# Editing a minibinder against a DUF1653 domain protein

The starting design is an 88-residue minibinder with β-strands joined by loops, and it has no reliably predicted position on its target, a DUF1653 domain-containing protein from Betaproteobacteria. All structures and binding effects here are model predictions, so experiments might show something different.

Target sequence: MTPFPIDKPEPGQTFRHTDGGLYRFEGVARDSRDTAPLYIYKHLWPFDPLVWARPAIEWAGRFTAIPLSAVQEAMKGDRVAAQVQVIQAKEARRALPG

Starting design: NYFDVDVYLDDNGTATLLVRDREDDDGEYPVLTARRDSGNVYRFTTDYQRQNTGSRLLLTFTVTENEDGSIDVEAGRNIEVDVRLFRR

Folding the sequences together gives this model.
């Protein structure tokens, strides 16, 4: 069996952000200012759960699909250590031009 | 702390906020919803750990819609908020 890469998120599908944070995709909304699609997604790990939005066009550059089992396994780990790693990844990204 | 908040007032007495933290340039927005608290007042409260610093943030906004269509916004101490209001 050959798995296909997932180009479009589906509700309930889980993702890893480039900074290491883990999320669940919830759905699509439209920005009322310019009708641009916004992807709605929920943070799962390692910070507090919160619902987020971003322009849909940014999704493929930021998120990689992962199985739910990988999320569940990660959530057994050290939350504070995972938070430190995400913060460090965000700081490293901001230190780079462009 | 400095935030841009886009407030979308719905016809059914609810509001949706897209809250952009100017100190975090990742391009994502916490999505908050609230319902009318008392006539012309909408109260939004969340308490979350910021993902860019790990620090706790109590994010509380009160939006009051005045009779002339203008809005007043109150936020917590040491929080600056610029608000834009949108209706559907």
């Amino acid at each position: 069996m050959t798995p296909f890469p997932i180009d479009k998120p589906e509700p309930g599908q889980t993702f890893r952000h480039t900074d290491g944070g883990l999320y669940r995709f919830e759905g699509v909304a439209r920005d009322s200012r310019d009708t641009a699609p916004l992807y709605i997604y929920k943070h799962l790990w390692p910070f507090d759960p919160l619902v987020w939005a971003r322009p849909a066009i940014e999704w493929a550059g930021r998120f990689t699909a992962i199985p739910l089992s990988a999320v569940q396994e990660a959530m057994k780990g050290d939350r504070v250590a995972a938070q430190v790693q995400v913060i460090q990844a965000k700081e490293a990204r901001r230190a780079l031009p462009g | 702390n400095y935030f841009d908040v886009d407030v979308y007032l719905d016809d059914n007495g609810t509001a949706t906020l897209l809250v952009r933290d100017r100190e975090d340039d990742d391009g994502e927005y916490p999505v908050l919803t609230a319902r009318r608290d008392s006539g012309n007042v909408y109260r939004f409260t969340t308490d979350y750990q910021r993902q860019n610093t790990g620090s706790r943030l109590l994010l509380t906004f009160t939006v009051t819609e005045n009779e002339d269509g203008s809005i007043d916004v109150e936020a917590g101490r040491n929080i600056e908020v610029d608000v834009r209001l949108f209706r559907r």

Each variant is made from, and compared with, the working design, meaning the best design so far.

## 1. V31→A and Q51→V

With V31→A in binder strand 3 and Q51→V in a loop, predicted affinity decreases. Alanine favors strands less than valine does, and valine lacks glutamine's hydrogen-bonding amide. Neither design docks convincingly, however, so contacts cannot explain the result. The starting design remains the working design.

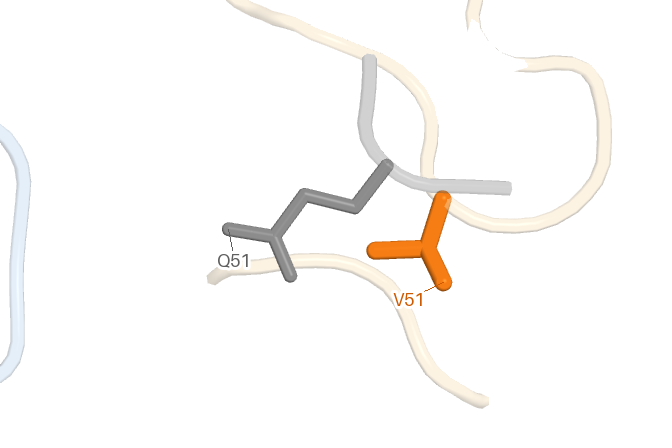
Binder edit Q51→V, with the old binder laid onto the new pose, the old side chain gray and the new one orange; target residues, blue in close-ups, are too distant to appear. Only one of the repeated predictions is pictured each time, with dashes for its possible hydrogen bonds; some don't hold up in repeat predictions, and the text doesn't count them.

## 2. Y48→L and Q51→K

The variant carrying Y48→L in binder strand 4 and Q51→K is expected to be a weaker binder. One edit removes an aromatic ring and the other adds a positive charge. Placement on the target is still uncertain, leaving no dependable contacts to interpret, and both edits are dropped.

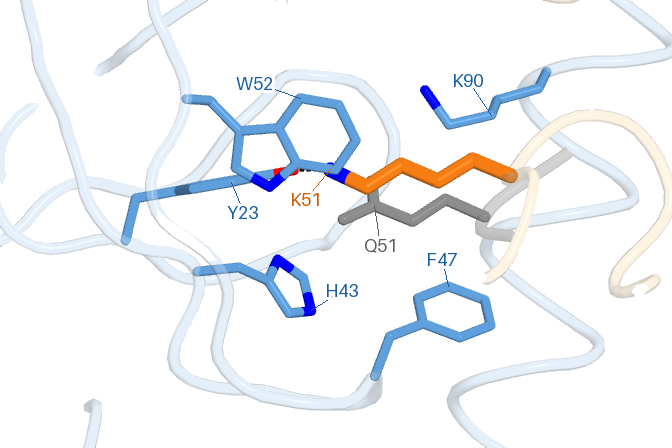
Binder edit Q51→K with target Y23, H43, F47, W52 and K90.

## 3. Y8→N and Q49→Y

Binder strand 1 takes Y8→N, strand 4 takes Q49→Y, and predicted affinity decreases. Asparagine is a poorer strand former than tyrosine, which might matter, but without a settled pose the cause stays open. Neither edit is kept.

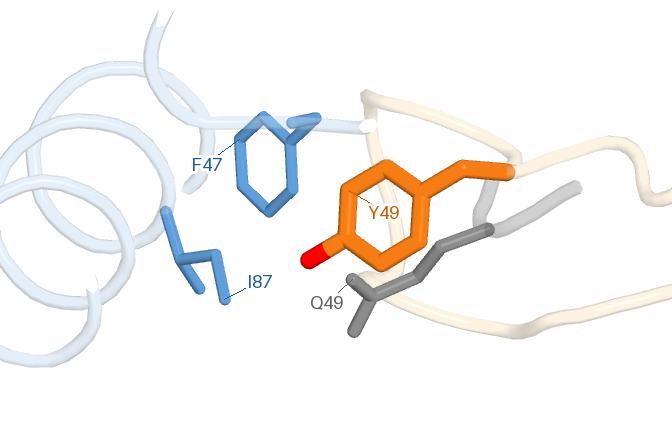
Binder edit Q49→Y with target F47 and I87, the old binder laid onto the new pose.

## 4. E23→D and T46→Q

With E23→D in a binder loop and T46→Q in strand 4, predicted affinity increases greatly. The binder now takes up a well-defined position. Its D23, shorter than glutamate but still acidic, only grazes target R94, while its Q46 rests against target L50.

Glutamine reaches farther than threonine, and its methylene groups may give that leucine a surface to lie on. Because the edits arrive together and there is no reliable earlier pose, neither can take the credit alone. Both enter the working design.

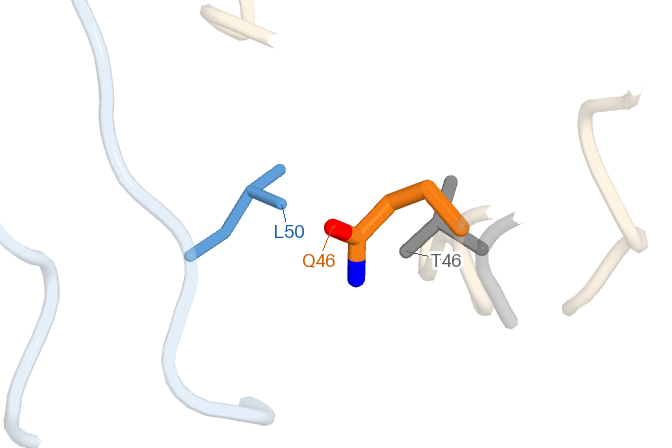
Binder edit T46→Q with target L50.

## 5. E28→H and N52→D

The binder loop edits E28→H and N52→D give a variant that is expected to be a weaker binder. Binder E28 hydrogen-bonds to target Y41, lies against W52 and R54, and forms a salt bridge with that arginine. Histidine keeps the hydrogen bond and packing and also leans on Y41, but gives up the salt bridge.

Binder N52 only skims target I87, K90 and R94, whereas D52 pairs with R94. Binder D26 also gains a hydrogen bond to target H17 and salt bridges to R54 and R62. The added contacts do not explain a decline, though exposed charge pairs often bring little net benefit. Both edits are discarded.

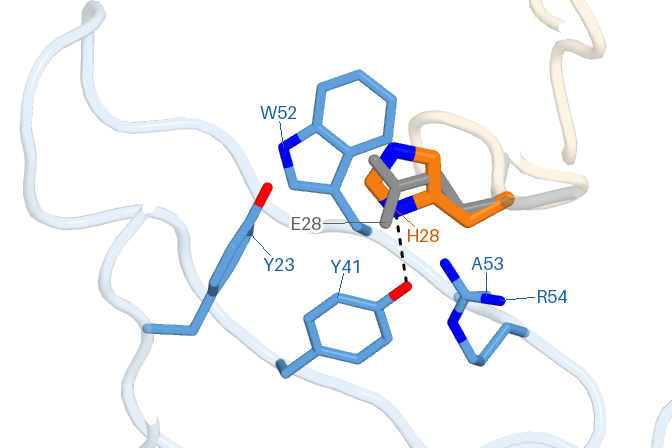
Binder edit E28→H with target Y23, Y41, W52, A53 and R54.

## 6. E28→Q

When the binder receives E28→Q alone, predicted affinity increases. Glutamine preserves the hydrogen bond to target Y41 and the packing against W52 and R54, and adds packing against Y41. Elsewhere, binder Q49 settles against target D48.

The salt bridge to target R54 is gone, so it appears dispensable. A neutral amide of nearly the same shape may be easier to draw out of water and place beside aromatic rings than a carboxylate. Q28 is carried forward.

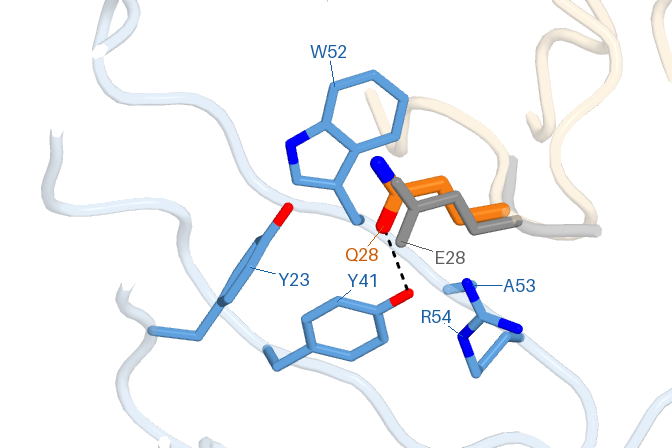
Binder edit E28→Q with target Y23, Y41, W52, A53 and R54.

## 7. T53→M

After T53→M in a binder loop, predicted affinity decreases sharply. The threonine makes only glancing contact with target I87, yet with methionine the binder can no longer be placed reliably. So faint a contact does not account for the loss; the small, branched threonine may instead help shape its own loop. T53 stays.

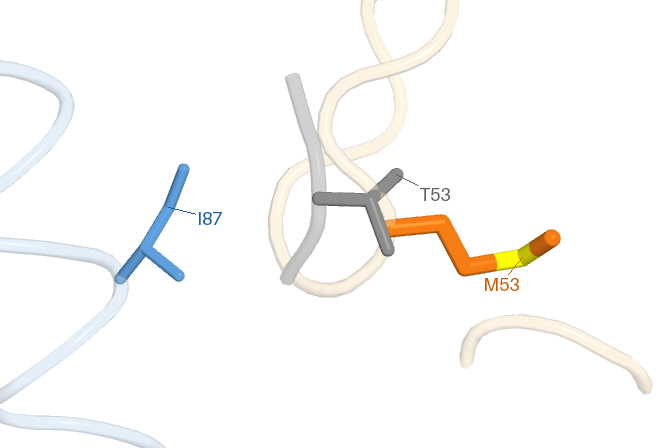
Binder edit T53→M with target I87, the variant laid onto the earlier design's pose.

## 8. Y48→R

The Y48→R variant, edited in strand 4, is expected to be a much weaker binder. Binder Y48 lies against target L50, and arginine extends that contact to D48 and W52. Binder R84 also gains a salt bridge to target D31.

Nearby, binder P30 loses its packing with target L50. Binder Q49 stops packing against target D48 and bonding to its backbone, and bonds to D48 through its own backbone instead. A flexible, charged side chain may unsettle the fit around the leucine where an aromatic ring supports it. The working design keeps Y48.

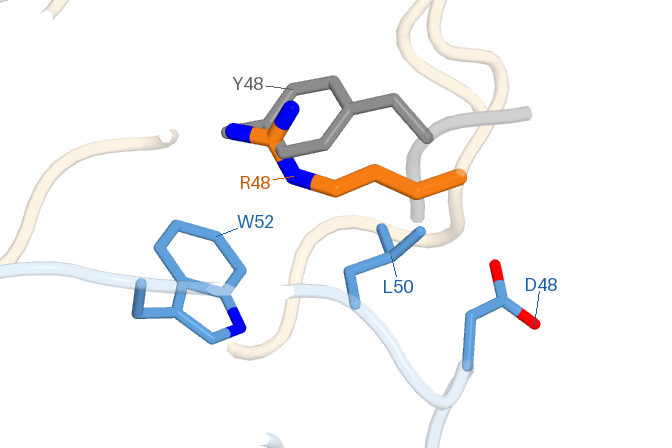
Binder edit Y48→R with target D48, L50 and W52.

## 9. Q28→L and N52→T

Combining the binder loop edits Q28→L and N52→T brings a large decrease in predicted affinity. Leucine still lies against target Y41 and W52, but cannot hydrogen-bond to the tyrosine and no longer packs against R54. Binder T52, like the asparagine before it, merely brushes target I87, K90 and R94.

Binder D25 gains a salt bridge to target R94, but binder D47 comes close to the like-charged target D48, and binder P30 loses its packing with target L50. The missing hydrogen bond is a plausible cost, though the two edits cannot be separated. Neither is retained.

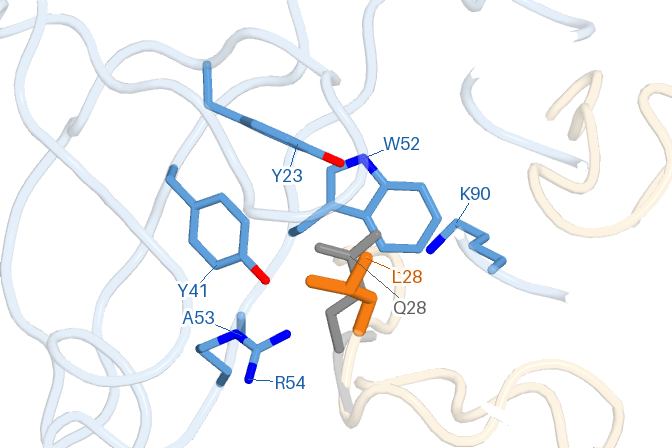
Binder edit Q28→L with target Y23, Y41, W52, A53, R54 and K90.

## 10. Y8→E and D26→I

With Y8→E in strand 1 and D26→I in a loop, the design is expected to be a far weaker binder. Binder position 8 stays peripheral, trading a light touch on target D31 for one on R30. Binder D26 forms salt bridges with target K90 and R93 and a backbone hydrogen bond to R54, while isoleucine only rests against K90. Packing between binder Q49 and target D48 also disappears.

Removing the aspartate relieves a close approach to the acidic target D19, but the surrounding basic residues probably favor an acid overall. Y8→E may contribute too, and both edits are dropped.

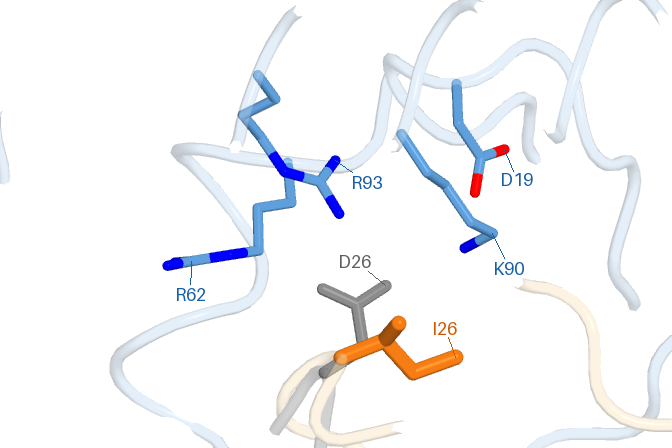
Binder edit D26→I with target D19, R62, K90 and R93.

## 11. Q28→V and Y29→Q

The neighboring binder edits Q28→V and Y29→Q, where a loop enters strand 3, decrease predicted affinity steeply. In the working design, Q28 hydrogen-bonds to target Y41 and packs against Y41, W52 and R54, while binder Y29 lies on target A53 and pairs with it backbone to backbone. The variant has no trustworthy pose. Changing both side chains may undermine the strand pairing, though their shares are unknown. The working design is unchanged.

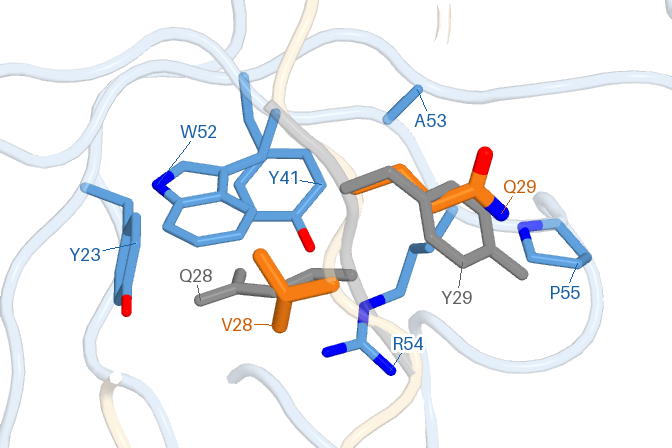
Binder edits Q28→V and Y29→Q with target Y23, Y41, W52, A53, R54 and P55.

## 12. G27→K

Under the binder loop edit G27→K, predicted affinity decreases. Glycine sits at the fringe of target A53, R54, P55 and E58. Lysine stays in faint contact with all but P55 and forms no salt bridge with E58. Binder D26 gains one with target R54, while binder Q49 loses its packing against target D48. The loop may need glycine's backbone freedom more than an extra charge, and G27 is retained.

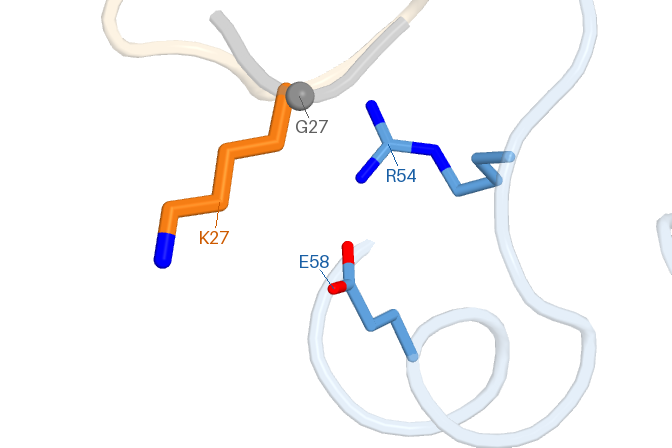
Binder edit G27→K with target R54 and E58.

## 13. Q51→F

The loop edit Q51→F yields what is expected to be a much weaker binder. Binder Q51 hydrogen-bonds to target Y23 and H43 while nestling against F47, W52 and K90. Phenylalanine cannot make those bonds and lies against target R93 instead.

The pose shifts. Binder D4, D6 and R20 find polar partners in target R33, S32 and D31, respectively, but binder Q28 and P30 lose their packing against target R54 and L50. Despite its aromatic lining, the site around binder Q51 seems to need a polar tip of suitable size. The edit is discarded.

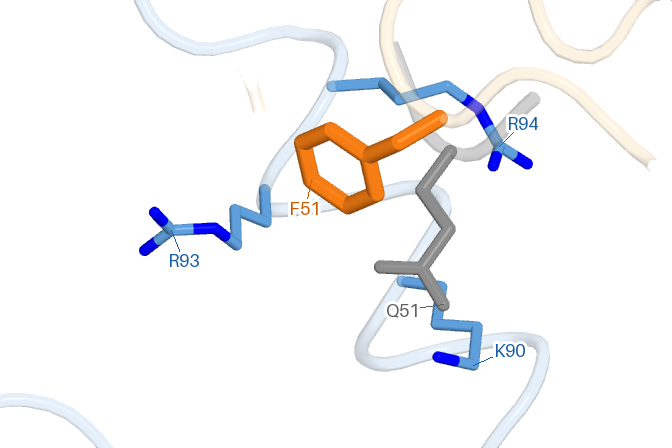
Binder edit Q51→F with target K90, R93 and R94, the old binder laid onto the new pose.

## 14. P30→L

With P30→L in binder strand 3, predicted affinity increases. Both proline and leucine lie against target L50 and W52. Binder Q28 gains a hydrogen bond to target R54 while giving up packing against Y41, and binder Q49 no longer packs against target D48.

Since position 30 keeps the same partners, the benefit may come from a better fit to that hydrophobic patch, or from a backbone more suited to a strand than proline allows. L30 joins the working design.

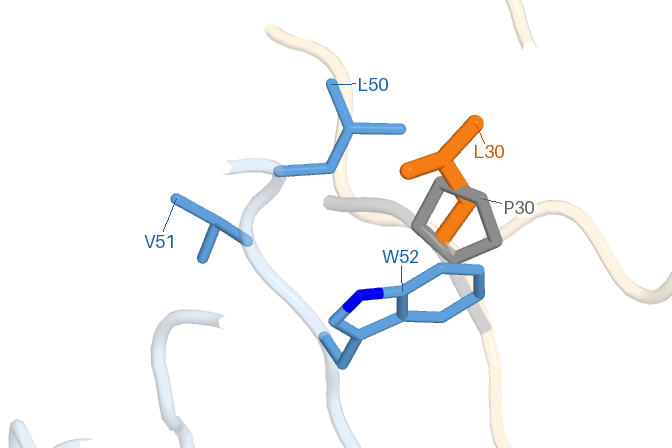
Binder edit P30→L with target L50, V51 and W52.

## 15. Y48→F

The binder edit Y48→F leaves predicted affinity about the same. In the current working design, Y48 only brushes target L50 and W52, and phenylalanine packs more fully against L50. The salt bridge to target K90 passes from binder D26 to D24. Binder Q49 gains hydrogen bonds to target D48 and Q83, and binder Q28 loses its bond to target R54.

The hydroxyl appears unnecessary, which, alongside the arginine result, suggests that the uncharged ring is the useful part. With no clear gain, Y48 stays.

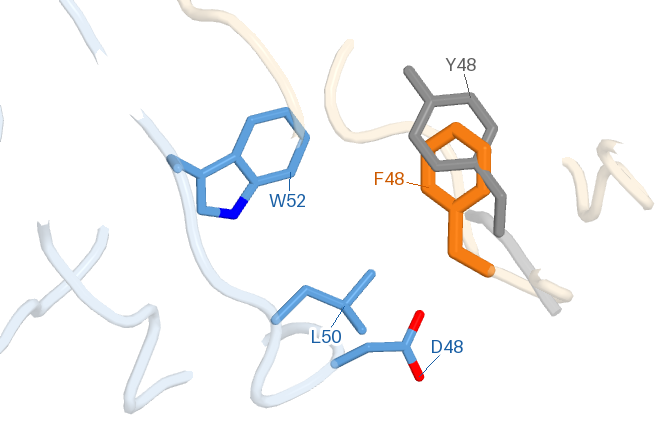
Binder edit Y48→F with target D48, L50 and W52.

## 16. L30→Y and N52→D

When the binder carries both L30→Y and N52→D, predicted affinity decreases greatly. Tyrosine meets target L50 and W52 as leucine does. Binder D52 replaces asparagine's faint contacts with target I87 and K90 with a salt bridge to R94. Target K90 again switches from binder D26 to D24, and binder Q28 loses its hydrogen bond to target R54.

Those last changes also occur in variant 15 at no net cost, so they do not readily explain this drop. Neither edit is kept.

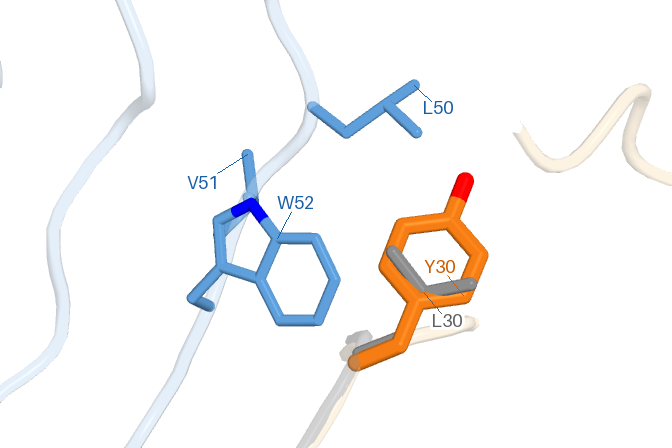
Binder edit L30→Y with target L50, V51 and W52.

## 17. L18→Y and Y29→F

With L18→Y in strand 2 and Y29→F in strand 3, the variant is expected to bind about as well as the working design. Binder L18 scarcely reaches target L38, whereas tyrosine packs against L38 and A53. Binder F29 preserves both the backbone pairing and the packing with target A53, suggesting that these do not depend on the hydroxyl.

Binder R88 gains a hydrogen bond to the backbone of target R30, and binder Q28 loses its bond to target R54. The changes may be minor or may offset each other, and the edits are not carried forward.

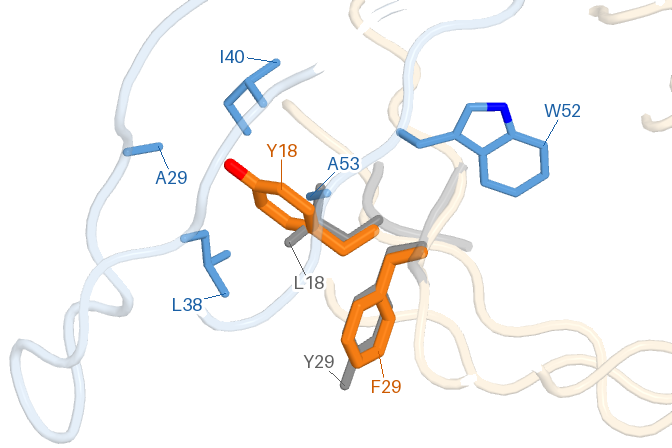
Binder edits Y29→F and L18→Y with target A29, L38, I40, W52 and A53.

## 18. L30→Y

Made alone, L30→Y gives a design that is expected to be a weaker binder. Tyrosine keeps leucine's contacts with target L50 and W52, so the contacts offer no explanation; its larger, more rigid side chain may simply fit less well. The decrease is smaller than in variant 16, which implies that N52→D adds a penalty there despite its salt bridge. L30 stays.

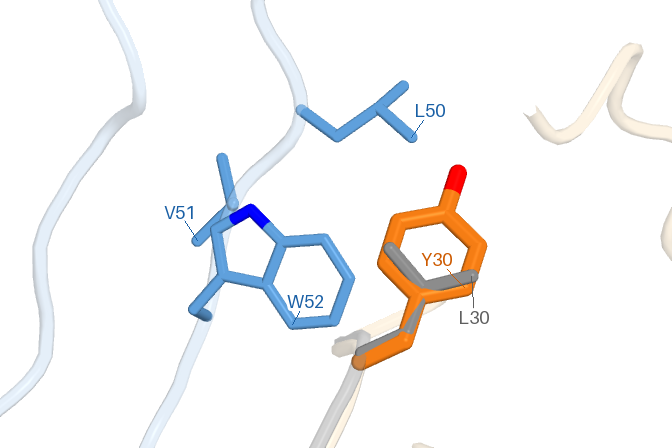
Binder edit L30→Y beside target L50, V51 and W52.

## The final design and what the target favors

The best design overall is variant 14, which carries E23→D, E28→Q, P30→L and T46→Q. It has a confidently predicted interface and is expected to be a much stronger binder than the starting design.

Final design: NYFDVDVYLDDNGTATLLVRDRDDDDGQYLVLTARRDSGNVYRFTQDYQRQNTGSRLLLTFTVTENEDGSIDVEAGRNIEVDVRLFRR

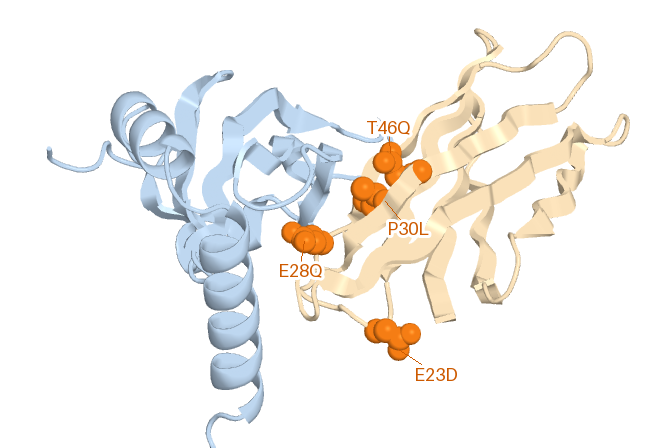
The whole final complex, with the target pale blue, the binder pale orange and the side chains that differ from the start as orange spheres.

The predictions favor a binder that pairs a strand with the target's, with the backbones of binder Y29 and V31 hydrogen-bonded to target A53 and V51. Between them, at binder position 30, leucine suits target L50 and W52 better than proline or tyrosine. Binder Q46 also covers target L50, although its benefit is seen only together with D23. Either tyrosine or phenylalanine appears acceptable at binder positions 29 and 48.

Around this core, the predictions favor neutral side chains that both pack and hydrogen-bond: binder Q28 bonds to target Y41 and R54 beside W52, and binder Q51 bonds to target Y23 beside F47 and K90. Binder Q49 adds packing against target F47. An acid seems to suit binder position 26, where it engages target H17 and K90. Binder R56 pairs with target D48, though no edit tests it.

The predictions disfavor arginine at binder position 48, phenylalanine at 51, and the long side chains tried in place of G27 and T53. Hydrophobic replacements at binder positions 26 and 28 and aspartate at 52 also fare poorly, though only paired edits test them. Added salt bridges do not reliably raise predicted affinity, and the favored design is one that preserves the strand pairing, the hydrophobic fit and the glutamine hydrogen bonds.